The target is the bacterial 3-deoxy-D-manno-octulosonate 8-phosphate phosphatase KdsC.

Target sequence: MASFHETVEIAKRLKMFLCDVDGVLTDGGIILDGIEGEYKRFDVQDGLGIAMIRQAGLIAGIITGRKSGVVKRRAEELKFDEICQGFFWKEEALEQLLDKHQLRESQIAYIGDDLLDIPVLRRVGLPIAVQNARPEVKASSLYTSSASGGHGAVREIVEWILQLRNQKQEILDHFTKSRE

Starting nanobody, numbered sequentially along the chain: DVQLVESGGGLVQAGGSLRLSCAASGFTFSKSRMYWGRQAPGKGREWVSGIFSRGDDTAYASSVKGRFTISRDNAKNTLYLQMNNLKPEDTALYYCVKAERIVLFGLVSDSNIDYWGQGTQVTVSS

Structure prediction before any mutation:
């Protein structure tokens, strides 16, 4: 089991924060109207979470097997630095991101919920599961959130990482200061 | 099935060197995190050194840092441990391990979910 000191050292090495979309940024529900309409529900507090982790200097990204205009719109609104859609084999996106940004696997945090996330979780420095994740995903992860995907899990995880990096108060101050 | 076959152990004088090898099969070696563990007589298992899939990211137990070097050759599906300046306290059965969670800083507490080789004996005489 990783000690607190080891977990702090892992968190301090991080340069990139990646997450799955369905079941992580959402609750995993996909609503289809039977024609071309597709709807997903996102948590607003996760949105500020992404702004917080980017303010701390990390590259924020998503990896998803689906292509979705809804996901593209949400990810652009939140200013995700990397939007990797259409990657059924998510390791392929991981490879491209490692090469593009000249990063090492130990510098990656990844949040998953289902079996297709496991190959990525097995390679990254900080593998994370959401509360609603499959048991096998939790077993491959160092941390499991108490909040479920689409219900603040990403925000919880961001704040946990920032606390380990001793950056939480600095980031809170940035977003809570009065403007004159 | 995952198979991990260690070799290169033996009897060596203190201050000497050995190079351990681990031949891996039954999985995609180049996409797996790996580590070396050891078990001294009468003691529990100890994490020694870990390496990430690409081979450019490594970690060491404080007791071996500066003396041991982990490496991998993904083209040959082989993991290595170069052991220099060996000490009697390095005497142990050394295991090649396919990590299922994480390889940094002694994450072997759930070692039953990892895949372990048979081990190779290293004996360091004073």
């Amino acid at each position: 089991m990783a000690s607190f000191h080891e977990t702090v050292e892992i968190a301090k090495r991080l340069k990139m924060f990646l997450c799955d979309v369905d079941g992580v940024l959402t609750d995993g529900g996909i609503i289809l109207d039977g024609i071309e309409g597709e709807y997903k529900r996102f948590d607003v507090q996760d949105g500020l979470g992404i702004a917080m982790i980017r303010q701390a200097g990390l590259i924020a990204g998503i990896i998803t097997g689906r292509k979705s205009g809804v996901v593209k719109r949400r990810a652009e609104e939140l200013k995700f630095d990397e939007i990797c859609q259409g990657f059924f084999w998510k390791e392929e996106a991981l490879e491209q991101l490692l090469d593009k940004h000249q990063l090492r696997e130990s510098q990656i945090a990844y949040i998953g919920d289902d079996l297709l996330d496991i190959p990525v979780l097995r390679r990254v420095g900080l593998p994370i599961a959401v509360q609603n994740a499959r048991p096998e995903v939790k077993a491959s992860s160092l941390y499991t959130s108490s909040a479920s995907g689409g219900h603040g899990a990403v925000r919880e995880i961001v704040e946990w990482i920032l606390q380990l990096r001793n950056q939480k108060q600095e980031i809170l101050d940035h977003f809570t200061k009065s403007r004159e | 099935d995952v198979q991990l076959v260690e070799s290169g152990g033996g009897l060596v004088q203190a201050g000497g060197s050995l190079r351990l090898s681990c031949a891996a099969s039954g999985f995609t070696f180049s996409k797996s995190r790996m580590y070396w563990g050891r078990q001294a007589p009468g003691k529990g298992r100890e994490w020694v050194s870990g390496i990430f899939s690409r081979g450019d990211d490594t970690a060491y137990a404080s007791s071996v840092k500066g003396r041991f070097t982990i490496s991998r050759d993904n083209a040959k599906n082989t993991l290595y441990l170069q052991m220099n300046n060996l000490k009697p306290e390095d005497t142990a059965l050394y295991y090649c391990v396919k990590a299922e969670r994480i390889v940094l800083f002694g994450l072997v507490s759930d070692s039953n979910i990892d895949y372990w080789g048979q081990g190779t004996q290293v004996t360091v005489s004073s």

All structures and effects on binding described here are computed predictions, not measurements.

## Variant 1: Two tryptophans

What happens when the nanobody takes on two large rings through R33W+I102W?

Result: The variant is predicted to bind worse, so the starting design remains the parent. There, R33 hydrogen bonds to the backbone of target L121, R122 and V124, and I102 rests against target L142. Tryptophan cannot reproduce arginine's fan of hydrogen bonds and may be too bulky at either site, but the variant has no reliable pose to confirm this.

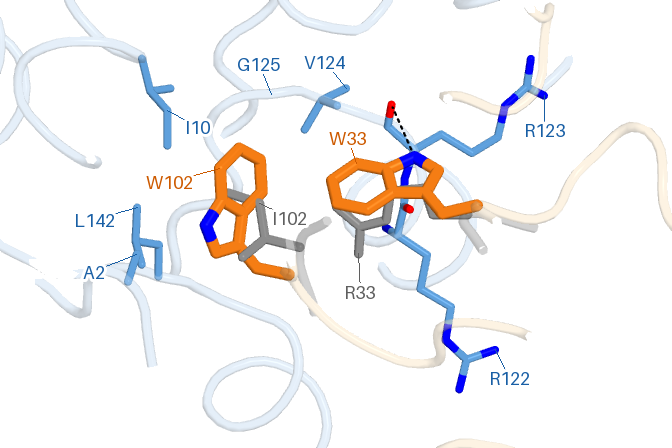
R33W+I102W near target R122, V124 and L142, with old side chains gray, new ones orange and target residues blue. Only one of the repeated predictions is pictured each time, with dashes for its possible hydrogen bonds; the description keeps to bonds found in a majority of the models.

## Variant 2: Changes in all three loops

How does the nanobody respond to R33K+F52W+F105V+I113L?

Result: It is far inferior by the score. In the parent, F52 lies against target E105, S106, R123 and G125, F105 meets target E6 and E9, and I113 grazes target A139. Reshaping these side chains along with R33 may spoil the fit, though the variant's placement is uncertain and no single change can be blamed.

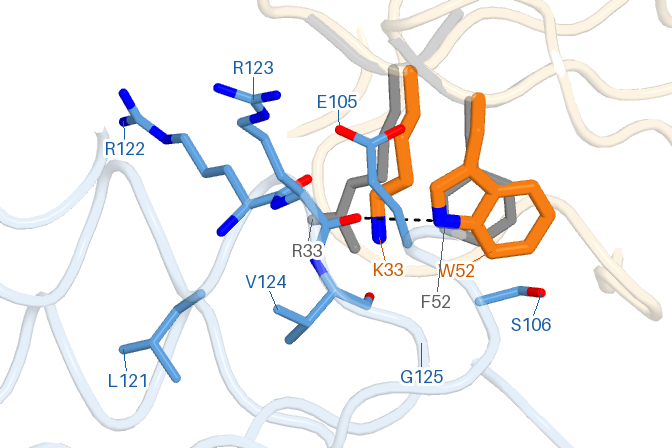
F52W and R33K beside target E105, S106 and L121 through G125.

## Variant 3: Serine at 31

What does K31S do in CDR1?

Result: This change is predicted to boost binding, and the variant becomes the parent. Lysine only leans on target E91, whereas serine hydrogen bonds to it, so a short hydroxyl seems to suit this spot better than a long, flexible cation. Elsewhere, binder S53 gains hydrogen bonds to target E105 and R123, while binder D56 loses contact with target R104.

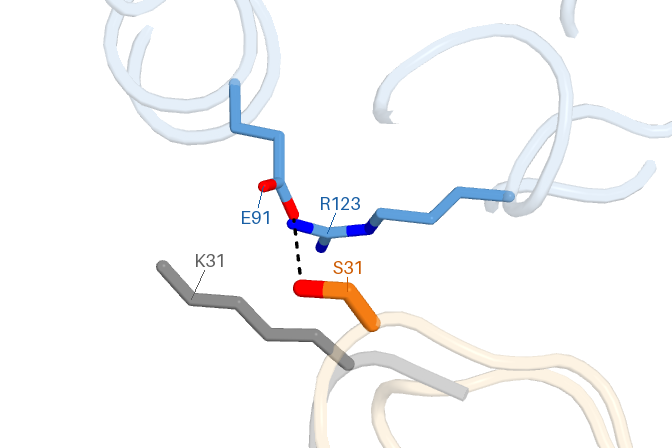
K31S with target E91 and R123.

## Variant 4: Charged side chains at 57 and 101

How does D57R+R101K compare with the new parent?

Result: The pair is computed to be strongly unfavorable. The parent's D57 hydrogen bonds to the side chain and backbone of target S106 and touches target R104, while its R101 bonds to the backbone of target A139. An arginine at 57 could be repelled by target R104, although no dependable pose emerges and R101K may contribute.

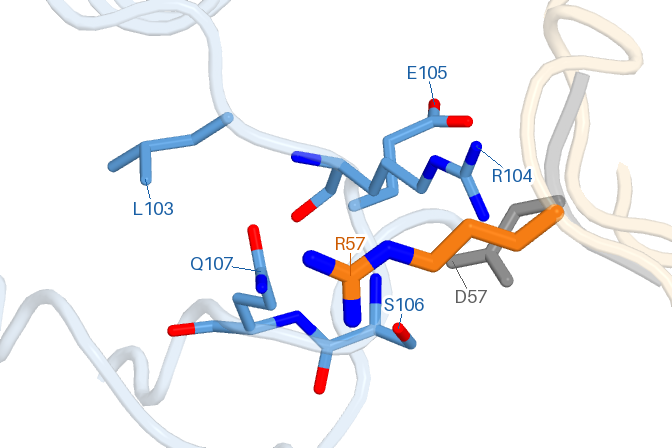
D57R laid onto the parent's pose, near target R104, E105 and S106.

## Variant 5: A hydroxyl at 52

Does F52Y, which adds just a hydroxyl, make a difference?

Result: Predicted binding is about the same, and the parent keeps F52. Tyrosine still sits against target E105, S106 and G125 but leaves target R123, while the backbone of binder D56 regains a hydrogen bond to target R104. The added hydroxyl finds no bonding partner on the target.

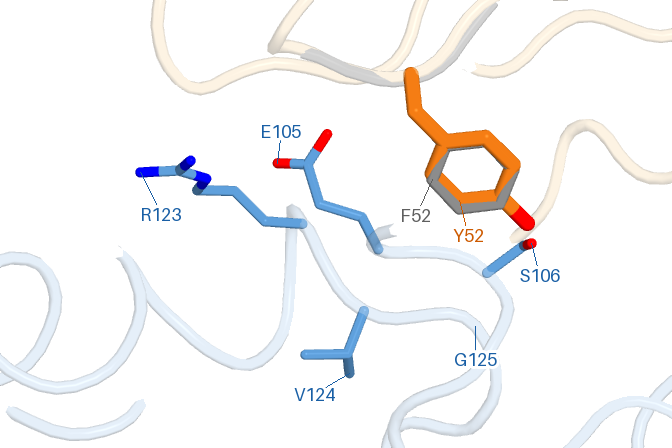
F52Y among target E105, S106, R123 and G125.

## Variant 6: Three rings and an isoleucine

What comes of replacing four polar residues through S32Y+R33F+D56I+E100Y?

Result: The variant is superior by the score, and all four changes carry forward. Where S32 has no lasting contact, Y32 both lies against target R122 and hydrogen bonds to it. I56 touches target R104 and removes a negative charge near target E105, and binder D57 gains a salt bridge to target R104.

F33 gives up arginine's bonds to the target backbone and only brushes target R122, while Y100 stays as peripheral as the glutamate it replaces. The new contacts at 32 and 56 plausibly outweigh the loss, but the credit belongs to the whole set.

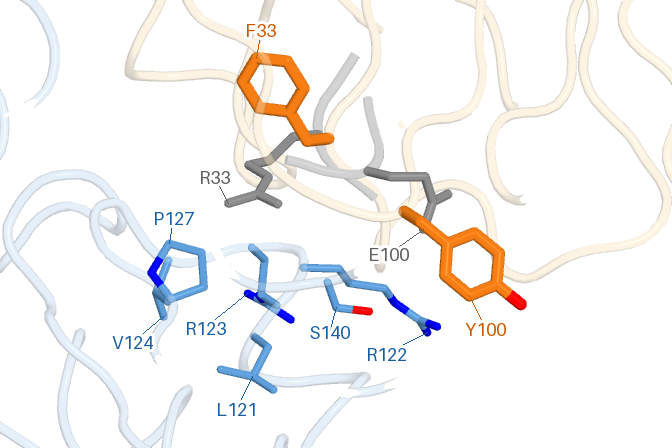
R33F and E100Y near target R122, V124 and S140.

## Variant 7: Aspartate at 102

What is the effect of putting a charge into CDR3 with I102D?

Result: It is predicted to diminish binding sharply. The parent's I102 nestles against target P127 and L142, both nonpolar. The variant cannot be placed with confidence, but a likely reason is that aspartate must shed water to enter this patch and gets little in return.

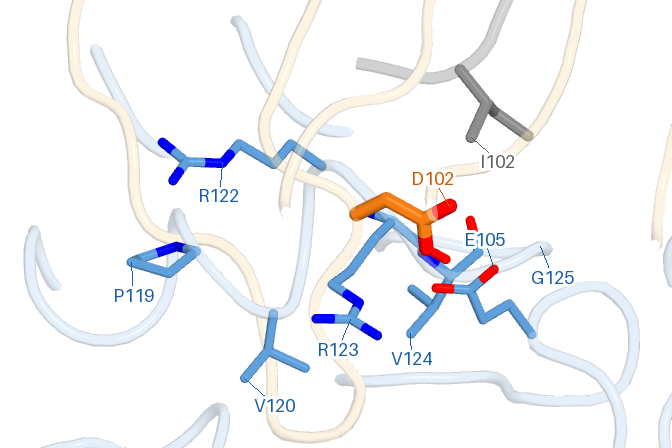
I102D laid onto the parent's pose, with target R122, V124 and G125.

## Variant 8: Positions 31, 52, 54 and 101

Where does S31L+F52P+R54N+R101S leave the design?

Result: The variant is predicted to bind far worse. It yields no trustworthy pose, but the parent shows what is at stake. R54 forms salt bridges with target E95 and D99, S31 bonds to target E91, F52 lies by target G125, and R101 meets target S140 and L142. Removing these side chains probably costs several anchors at once, and proline may also distort CDR2.

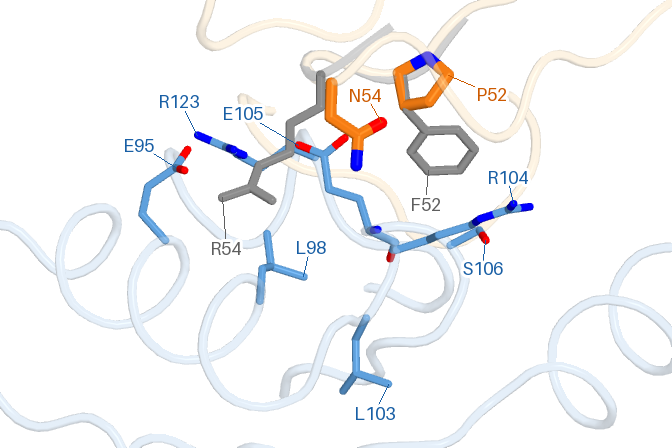
R54N and F52P laid onto the parent's pose, near target E95, L98, E105 and R123.

## Variant 9: Tyrosine at 52, glutamate at 100

How does F52Y+Y100E fare?

Result: This pair is inferior by the score. Y52 again loses contact with target R123, and binder S53 loses its side-chain hydrogen bonds to target E105 and R123, now merely resting on the latter. Since F52Y alone is neutral in an earlier parent, suspicion falls on Y100E or the combination. Either residue at 100 only skims target R122 and S140, so its direct contacts offer no explanation.

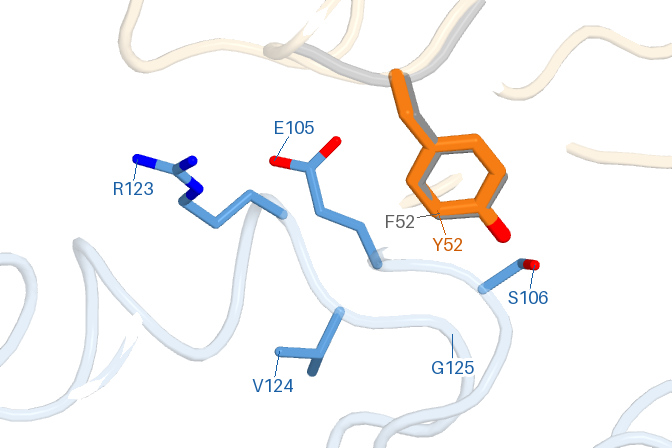
F52Y next to target E105, S106 and R123.

## Variant 10: Arginine at 33, glutamate at 107

What follows from F33R+L107E, which brings back an original arginine?

Result: The combination is computed to be unfavorable. R33 recovers hydrogen bonds to the backbone of target R122 and V124, but binder S53 loses its side-chain bonds to target E105 and R123. Neither residue at 107 holds a steady contact. Bonds gained in one loop may therefore come at a cost in another.

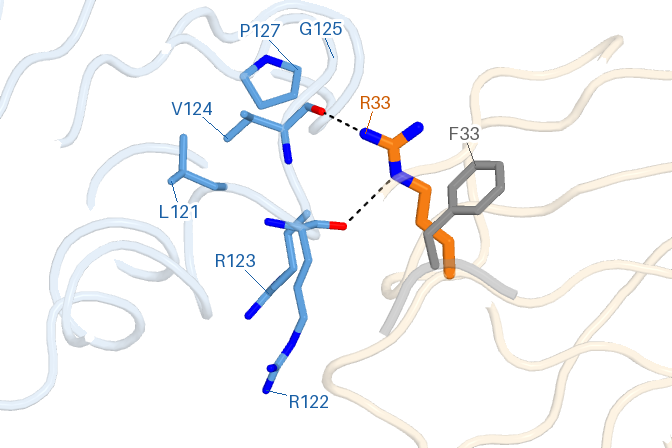
F33R alongside target R122, R123 and V124.

## Variant 11: Neighbors in CDR3

What if that glutamate comes with a serine instead, as G106S+L107E?

Result: The variant is predicted to bind better and becomes the parent. Binder G106 hardly reaches target E6, but the new serine hydrogen bonds to it through both backbone and side chain. Binder S31 also gains a bond to target R122. E107 only grazes target M1, which makes the serine the likelier contributor, though it is not tested alone.

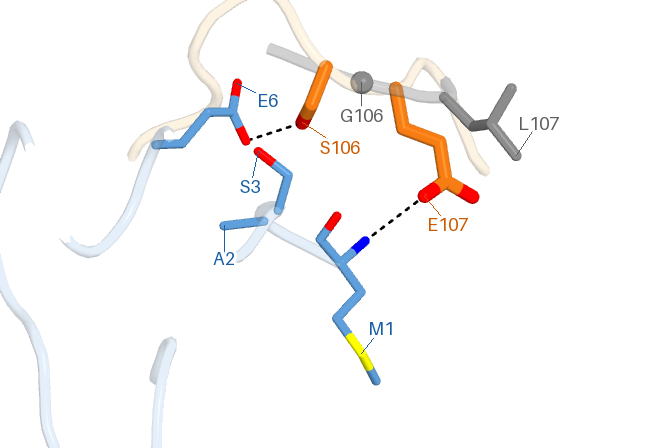
G106S+L107E by target M1, A2, S3 and E6.

## Variant 12: Tyrosine at 102

How does an aromatic ring, introduced by I102Y, compare with isoleucine?

Result: The change is predicted to diminish binding. I102 fits against target G125, P127 and L142, whereas tyrosine leaves that patch for target I10. New contacts from binder R101 to target S141 and from binder L104 to target L142 apparently fail to compensate. Together with I102D, this suggests a preference for a compact, nonpolar side chain.

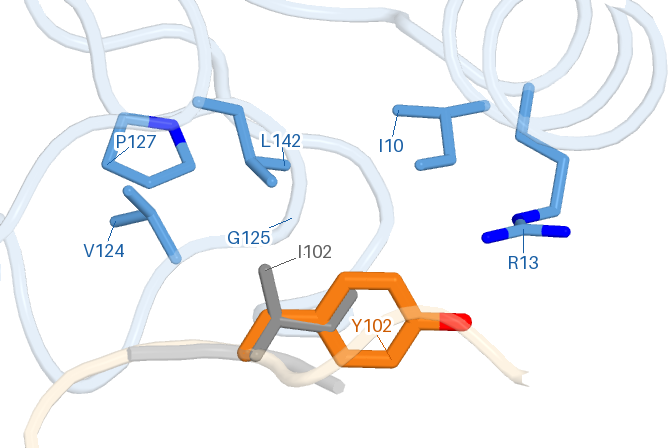
I102Y with target I10, G125, P127 and L142.

## Variant 13: Leucine at 57

What does D57L, similar in shape but uncharged, do to the interface?

Result: The variant is far inferior by the score. D57 makes a salt bridge with target R104 and hydrogen bonds to the backbone and side chain of target S106, none of which leucine can supply. The new pose is unresolved, but this single change points to the aspartate as an anchor.

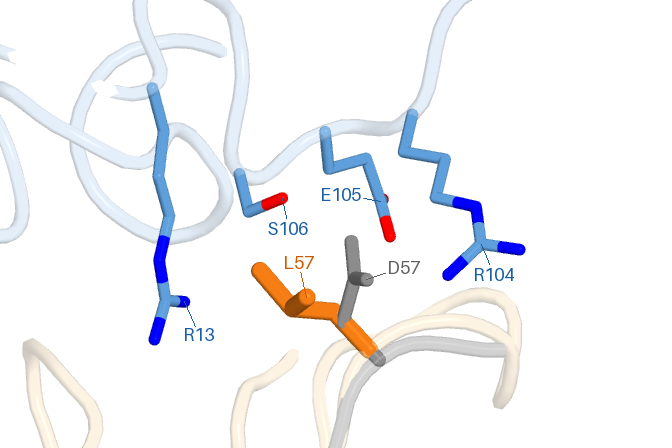
D57L laid onto the parent's pose, near target R13, R104 and S106.

## Variant 14: Positions 52 and 100 revisited

Does F52Y+Y100E behave differently now that the parent carries G106S+L107E?

Result: Here it is predicted to bind far worse. Y52 once more loses target R123, and E100 stays at the fringe. In addition, binder S31 loses its side-chain bond to target R122, and binder I102 slips off target G125 and P127. These indirect losses may account for the larger penalty.

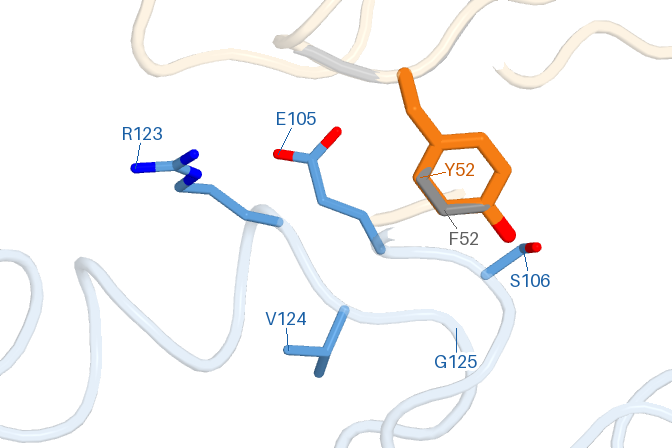
F52Y beside target E105, S106, R123 and G125.

## Variant 15: Changes in CDR2 and CDR3

What is the effect of S53R+D57K+S109T+S111G?

Result: The set is computed to be highly unfavorable, and the parent stands. In that parent, S53 bonds to target E105 and R123 and D57 pairs with target R104, while binder S109 and S111 have no stable contacts. Long positive side chains beside two target arginines are a plausible cause, but without a credible pose this remains an inference.

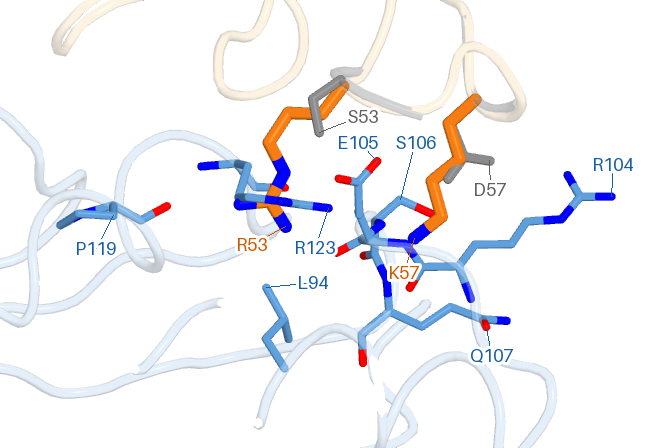
D57K and S53R laid onto the parent's pose, near target R104, E105, S106 and R123.

## What this target wants

The best design is variant 11, which carries K31S+S32Y+R33F+D56I+E100Y+G106S+L107E. It is predicted to bind far better than the starting nanobody, with a confidently modelled interface.

Final sequence: DVQLVESGGGLVQAGGSLRLSCAASGFTFSSYFMYWGRQAPGKGREWVSGIFSRGIDTAYASSVKGRFTISRDNAKNTLYLQMNNLKPEDTALYYCVKAYRIVLFSEVSDSNIDYWGQGTQVTVSS

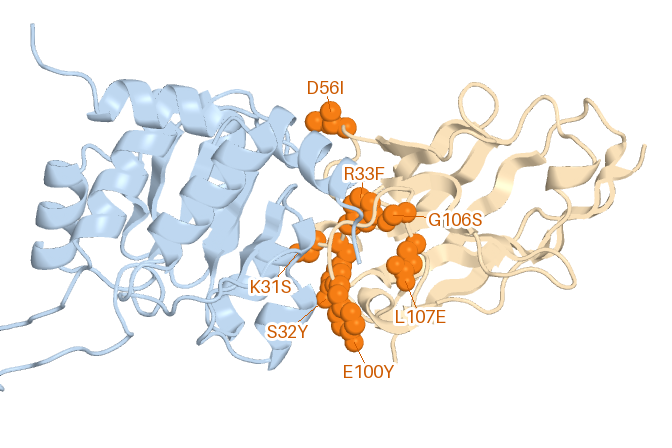
The final complex, with the target pale blue, the binder pale orange and side chains that differ from the start as orange spheres.

In CDR2, the predictions favor matched charges: aspartate at 57 for target R104 and S106, and arginine at 54 facing target E95 and D99. Around them, phenylalanine at 52 and isoleucine at 56 provide packing, and a small hydroxyl at 53 links target E105 and R123. In CDR1, they favor serine at 31 and tyrosine at 32, which between them hydrogen bond to target E91 and R122.

In CDR3, the favored arrangement puts a compact hydrophobe at 102 against target G125, P127 and L142. Binder R101 lies along target S140 and L142, and binder L104, F105 and S106 gather around target E6. Single changes support the choices at 31, 57 and 102, while the others rest mainly on contacts and grouped changes.

The predictions argue against leucine or a positive charge at 57, against an acid or a large ring at 102, and against combining F52Y with Y100E. They also favor checking the whole interface after each change, because a new hydrogen bond in one loop can coincide with lost bonds in another.